Q: The target is the ribonuclease P protein component from a Cloacimonadota bacterium: MEEKSLQEEERRGGRNLLSLRKVNKIRKNSDFKEIFRSGKRKTGKNLTIIFIEKKGFKFGITFKKGVKSAVKRNRTKRRLTEIIRMRKELMKKDIHIVTHLSKTAIDLSFDELSGEFNHLLKDANIIE

The starting minibinder is: DEEIELMADFMTSRANDLGEEDGASYEDIADFVADLAEEFGPDYDYDFYYNEDDDQFEIEFYPA

The two are predicted to dock like this:
């Protein structure tokens, strides 16, 4: 019916409910280490998610060694952050997730990146 | 060692986020990297530098 209308109302309201804040980023080294050592992994063609059930919602975006170009890395970070923001309300509430991006990930279209990310979330039972 | 490579990837990405998103100074980023490197203990040394060609900080770990 009117999903577009509902999204427009939320946007017009100036609400930060759909935004990702710095508090939602994984900042502590111990948190990253815990995820890498104890987390579950789901590997796709161009990206891998590594995640652990833990209170609160936190995310991290990392690149494999050798992914060159600050412009491409920053564009890909912005696009993936937007994809995560769009999916946040559908995801489990208490999850810390890191996305590890390959060299080929920076060449994906937005739709390809979004589709692979969403597939991995579903495969991991993070989204229904 | 895959764990070392993943942590290096994380450290590199986080260091660049600090500079680009948080506005951290070189010294603040270097302190962050030094704190991270303590997780590897005395078995590893590292190099931390800015790569002007790629416009990013780079961190390399190697056996001490």
């Amino acid at each position: 019916m009117e999903e577009k209308s509902l999204q427009e109302e939320e946007r017009r309201g100036g609400r930060n409910l759909l935004s990702l804040r710095k508090v939602n980023k994984i900042r502590k080294n111990s948190d990253f280490k815990e995820i890498f050592r104890s987390g579950k992994r789901k590997t796709g063609k161009n990206l891998t998610i590594i995640f652990i059930e833990k209170k609160g919602f936190k995310f991290g975006i990392t690149f494999k060694k050798g992914v060159k170009s600050a412009v491409k890395r920053n564009r890909t970070k912005r696009r993936l952050t937007e994809i995560i923001r769009m999916r946040k309300e559908l995801m489990k509430k208490d999850i810390h997730i890191v996305t590890h991006l390959s060299k080929t990930a920076i060449d994906l279209s937005f739709d390809e990146l979004s589709g692979e990310f969403n597939h991995l979330l579903k495969d991991a039972n993070i989204i229904e | 060692d895959e764990e070392i490579e993943l942590m290096a990837d994380f450290m590199t990405s986080r260091a660049n986020d600090l500079g680009e998103e948080d506005g951290a100074s070189y010294e603040d980023i270097a302190d962050f990297v030094a704190d991270l490197a303590e997780e590897f203990g005395p078995d590893y040394d590292y190099d931390f530098y800015y790569n002007e060609d790629d416009d990013q900080f780079e961190i390399e770990f190697y056996p001490a």

A: Every structure and effect here comes from comparing computed models of the interface, not from measurements.

Q: Would binding get stronger with E to Q at position 39, Q to M at 56 and E to D at 60?

A: No, predicted binding stays about the same. Neither this candidate nor the start can be placed reliably on the target, and the start remains the baseline.

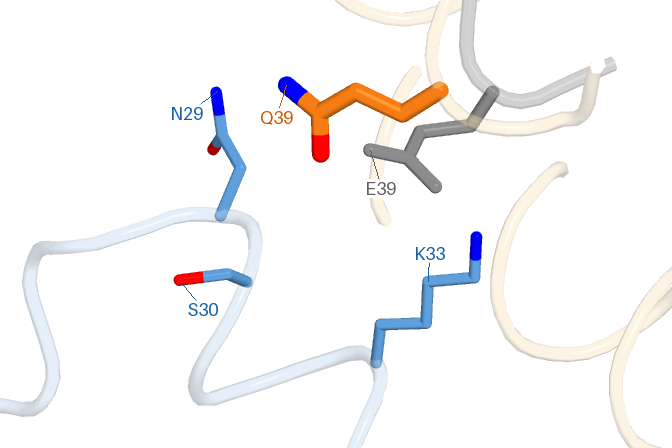
E to Q at position 39, with the old side chain gray, the new one orange, and target N29, S30 and K33 blue. Here and below, any dashes link polar atoms that lie close in one sampled model; a bond that most other predictions lack is treated as absent in the text.

Q: Do F to Y at position 10, E to N at 58 and E to D at 60 give the target a stronger partner?

A: Yes, a far stronger predicted partner, which becomes the baseline. In a now well-defined complex, binder Y10 hydrogen-bonds to target N29 and lies against N29, F32, F36 and T62. Binder D60 forms a salt bridge with target K65, which binder N58 grazes. No substitution can be credited alone.

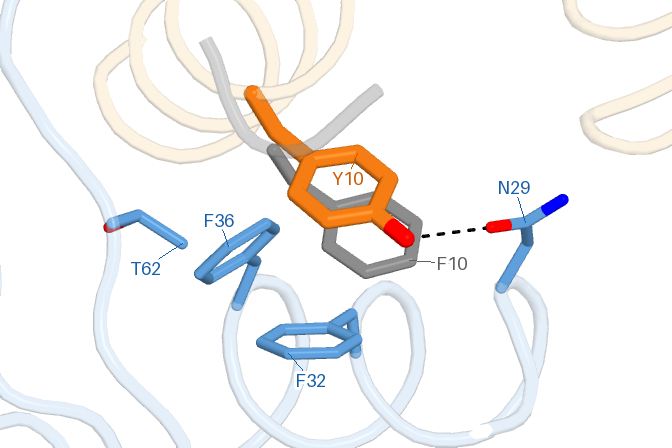
F to Y at position 10, with target N29, F32, F36 and T62.

Q: How does M to E at position 7 affect recognition of the target?

A: Predicted recognition suffers. Methionine rests against target K33, whereas glutamate only brushes K33 and F36. The binder shifts, and despite new contacts elsewhere, its L6 leaves target F36 and its R14 leaves target N29. A nonpolar side chain may seat this helix better.

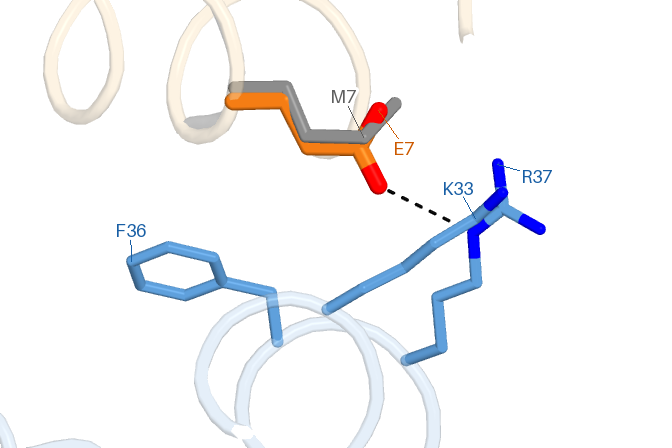
M to E at position 7, with target K33, F36 and R37.

Q: Does the candidate with Y to D at position 62 bind more tightly than the baseline?

A: No, modelled binding is essentially unchanged, so the baseline stays. Neither residue at this second-strand position keeps contact with the target.

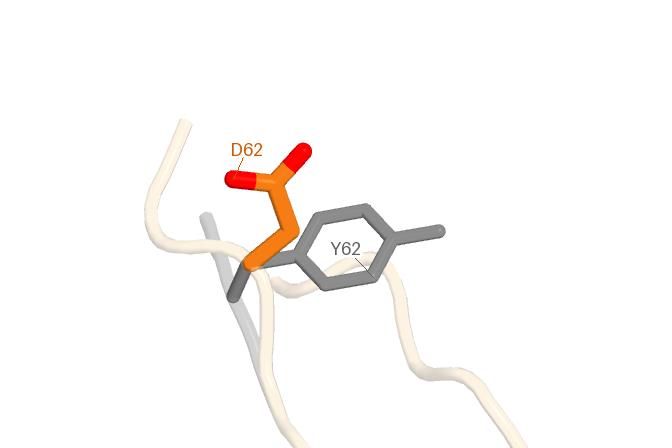
Y to D at position 62, with no target residue close enough to draw.

Q: Can I order F to V at position 61 without worrying about losing binding?

A: Yes, binding is expected to improve, and V61 joins the baseline. Neither side chain engages the target steadily, but binder Y44 gains contact with target K33 while binder Y10 loses target T62. The benefit is presumably indirect.

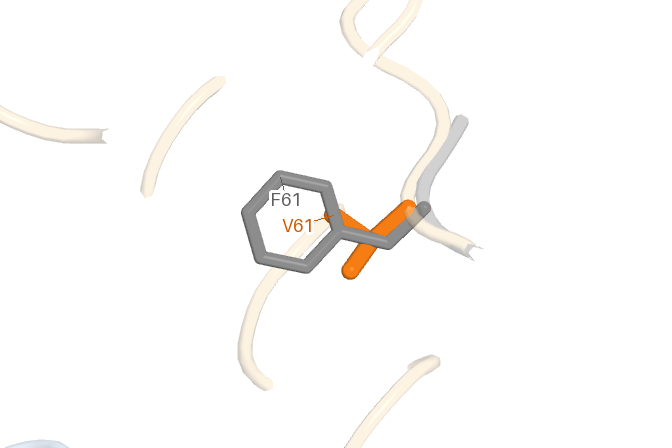
F to V at position 61, with no target residue close enough to draw.

Q: Do E to R at position 3, T to V at 12, D to S at 17 and D to E at 53 reduce affinity?

A: Yes, predicted affinity falls sharply, and the binder's placement becomes uncertain. In the baseline, its E3 lies against target F36 and R37, its T12 meets target K65, and its D53 grazes target K68. Binder D17 forms salt bridges with target R73 and K77. Removing acids and adding arginine plausibly suits this basic surface poorly.

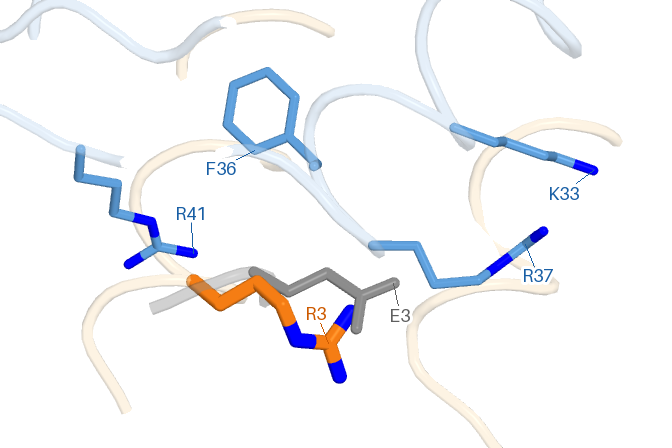
E to R at position 3, with target K33, F36, R37 and R41.

Q: If the binder carried E to K at position 39, would binding get stronger?

A: No, it is predicted to weaken greatly. Binder E39, on the second helix, hydrogen-bonds to target N29, and with lysine no reliable complex emerges. Lysine's side chain cannot accept a hydrogen bond, and the basic surface may repel it.

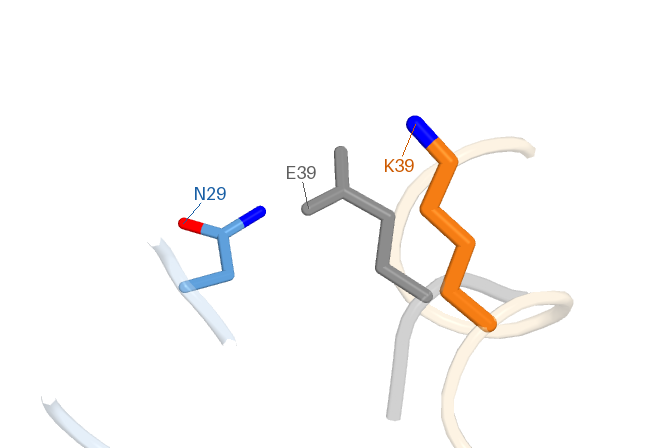
E to K at position 39, with target N29.

Q: Do D to S at position 9, E to L at 21 and Y to E at 44 make a stronger partner?

A: No, a far weaker one in the predictions. Binder S9 still touches target K64 but lacks aspartate's hydrogen bonds to target H100 and the K65 backbone. Binder L21 keeps target A70 but loses the hydrogen bond to N74, and binder E44 gives up target K33. Any of these losses could matter.

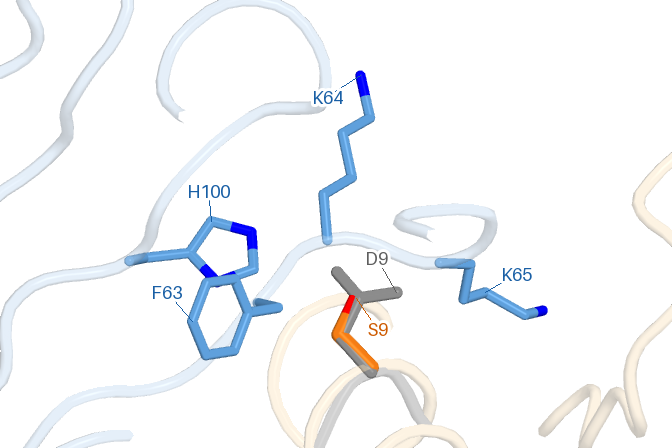
D to S at position 9, with target F63, K64, K65 and H100.

Q: What does A to W at position 8 do to recognition?

A: Computed recognition suffers badly. Alanine grazes target K65, while tryptophan finds no lasting contact. Despite some gains elsewhere, binder T12, D17 and E20 lose interactions with target K65, R73 and A70, respectively. The bulky ring may disturb how the first helix sits.

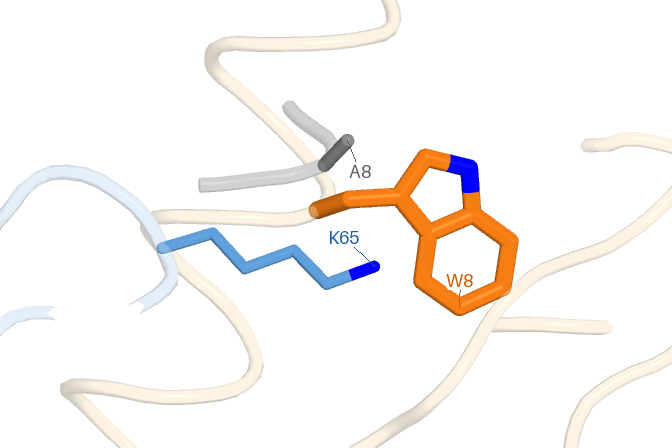
A to W at position 8, with target K65.

Q: Is binding tighter with E to I at position 3 and P to I at 63?

A: No, predicted binding is much weaker. Binder I3 retains target F36 and R37, and binder position 63 has no stable contact either way. Binder L6 loses target I50 and binder Y44 loses target K33, but the contacts do not reveal which substitution is responsible.

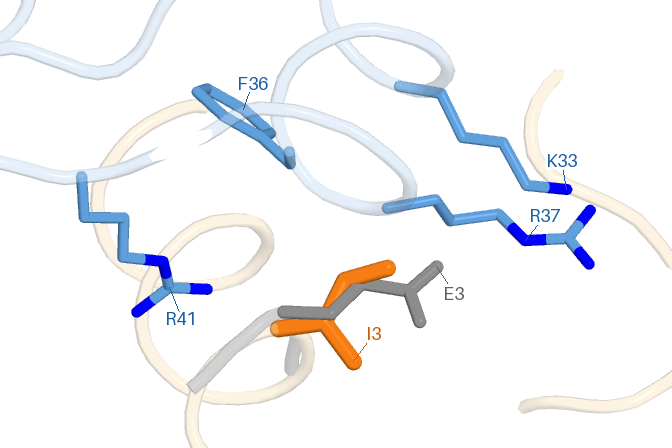
E to I at position 3, with target K33, F36, R37 and R41.

Q: Can I order Y to F at position 10, D to A at 31 and I to V at 59 without losing binding?

A: No, binding is expected to drop. Lacking the hydroxyl, binder F10 loses the hydrogen bond to target N29 and trades target F36 for T62 and V98, keeping F32. Binder position 31 stays off the interface, and binder V59 keeps the backbone bond to target K65. The hydroxyl is a plausible cause, though not isolated here.

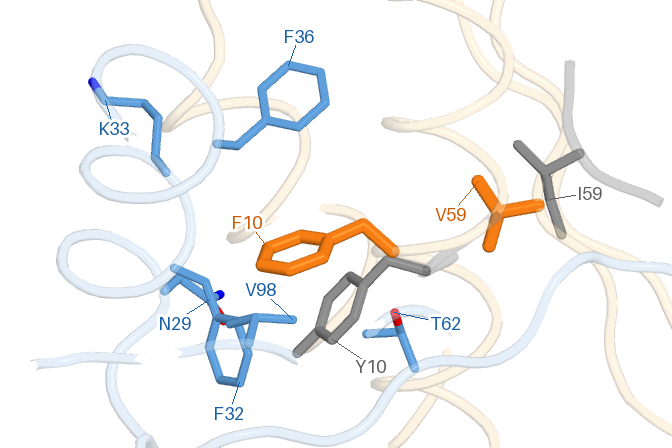
Y to F at position 10 and I to V at 59, with target N29, F32, K33, F36, T62 and V98.

Q: Do E to Y at position 2, Y to Q at 10, L to H at 36 and D to Q at 60 reduce affinity?

A: Yes, computed affinity drops steeply, leaving no dependable arrangement. The candidate removes the charges behind the salt bridges from binder E2 to target R41 and binder D60 to target K65. It also replaces the ring against target F32 and F36 and the leucine against target N29.

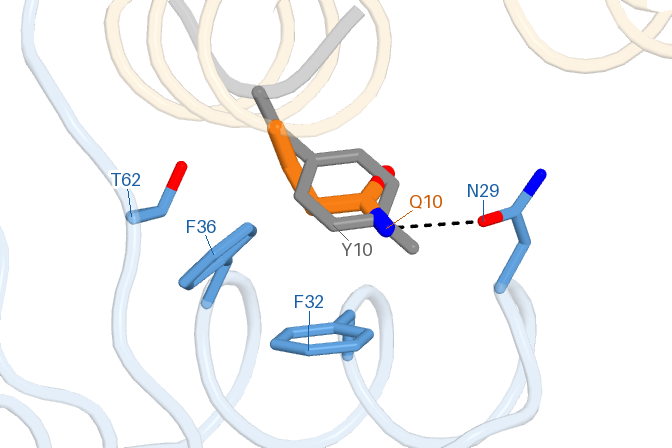
Y to Q at position 10, with target N29, F32, F36 and T62.

Q: Would binding strengthen with E to I at position 3, Y to F at 10, D to Y at 54 and Q to E at 56?

A: No, it is predicted to weaken greatly, with no clear docking position. The hydroxyl that bonds to target N29 is gone again. Baseline D54 and Q56 both lie against target G66, where tyrosine might be too bulky, but the effects cannot be separated.

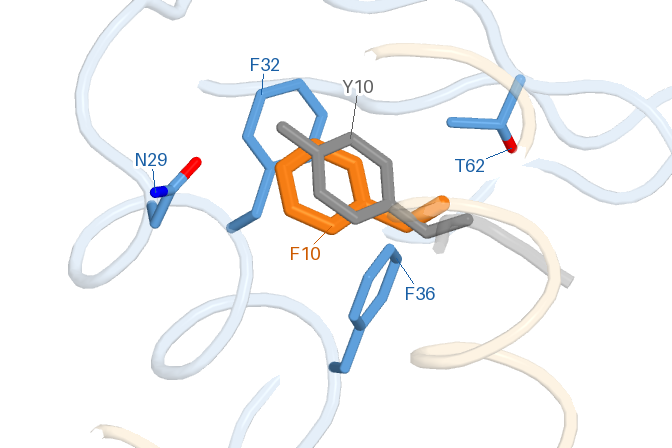
Y to F at position 10, with target N29, F32, F36 and T62.

Q: Do S to T at position 13 and N to E at 58 give the target a stronger partner?

A: No, a weaker predicted one. Binder T13 meets target T62 and hydrogen-bonds to the F63 backbone, and binder E58 rests on target K65. However, binder E3, L6 and D17 lose their links to target F36, I50 and R73, respectively, which may outweigh the gains.

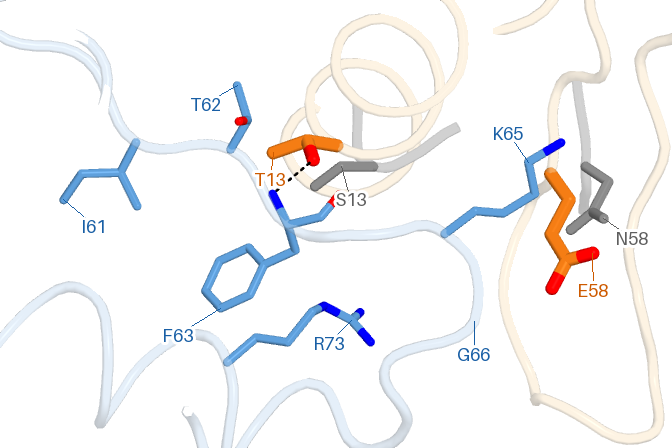
S to T at position 13 and N to E at 58, with target I61, T62, F63, K65, G66 and R73.

Q: How does recognition respond to S to T at position 13, E to D at 39, Q to E at 56 and Y to D at 62?

A: Predicted recognition improves, and all four enter the baseline. Binder T13 hydrogen-bonds to the backbone of target F63, a residue serine only grazes. Binder D39 keeps target N29, while binder E56 keeps a bond to target G66 and trades V67 for K68. Binder D62 makes no lasting contact. The threonine and the added negative charge may both help.

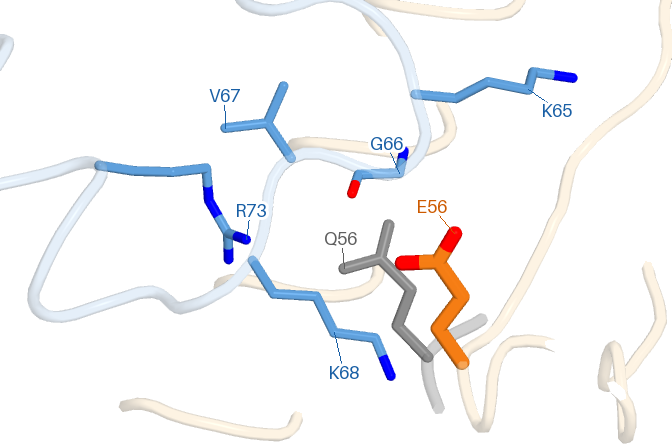
Q to E at position 56, with target K65, G66, V67, K68 and R73.

Q: Does the candidate with A to G at position 15 bind more tightly?

A: No, modelled binding is weaker. Neither residue touches the target steadily, so contacts do not explain it. Glycine's flexibility may destabilize the first helix.

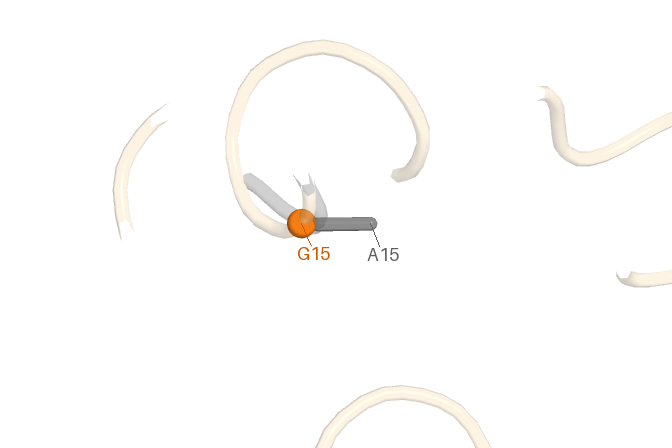
A to G at position 15, with no target residue close enough to draw.

Q: Can I order E to I at position 3 and D to E at 55 without losing binding?

A: No, binding is expected to drop. Binder I3 retains target F36 and R37, but binder positions 54 and 55 lose backbone hydrogen bonds to target K68. Binder E20 and E21 also lose hydrogen bonds to target A70 and N74.

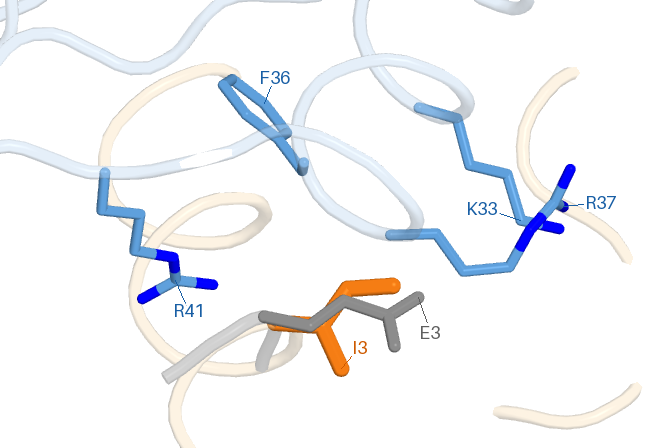
E to I at position 3, with target K33, F36, R37 and R41.

Q: Do E to I at position 3 and D to N at 55 reduce affinity?

A: No, predicted affinity increases, and both are kept. Binder I3 again lies against target F36 and R37. Binder N55 loses the backbone bond to target K68, but binder N58 gains a hydrogen bond to target K65. Only position 55 differs from the previous candidate, so asparagine is favored over glutamate there, perhaps because it better suits the adjoining loop.

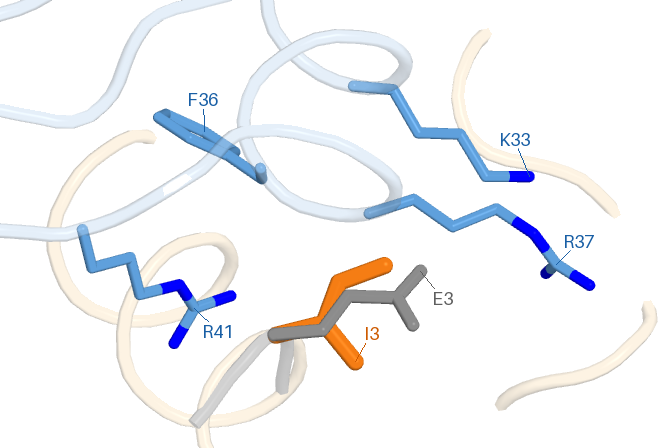
E to I at position 3, with target K33, F36, R37 and R41.

Q: Which design is best overall?

A: That last candidate, predicted to bind far better than the start: DEIIELMADYMTTRANDLGEEDGASYEDIADFVADLAEDFGPDYDYDFYYNEDDNEFNIDVDPA

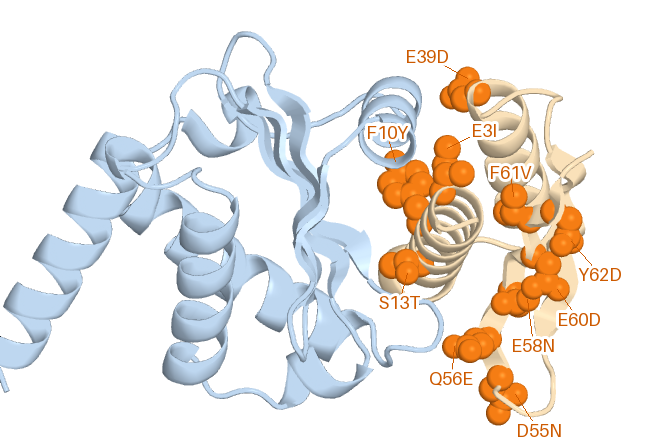
The final complex, with the target pale blue, the binder pale orange, and side chains that differ from the start as orange spheres.

Q: What does this target want from a binder?

A: The predictions favor an acidic first helix with a nonpolar patch. Binder E2 pairs with target R41, binder E5 with target K64, and binder D17 and E20 with the target's R73 and K77 patch. Binder D9 and E21 add hydrogen bonds. Binder I3, L6 and Y10 cover target F36, with tyrosine also bonding to target N29, while binder T13 reaches the target F63 backbone. Beyond that helix, the models favor an acid at binder position 39 facing target N29, and binder N58 and D60 beside target K65. They also prefer binder N55 and V61, which make no steady contact.

They disfavor lysine at binder position 39, glutamate at 7, tryptophan at 8 and glycine at 15, along with combinations that remove the Y10 hydroxyl or the acids forming salt bridges.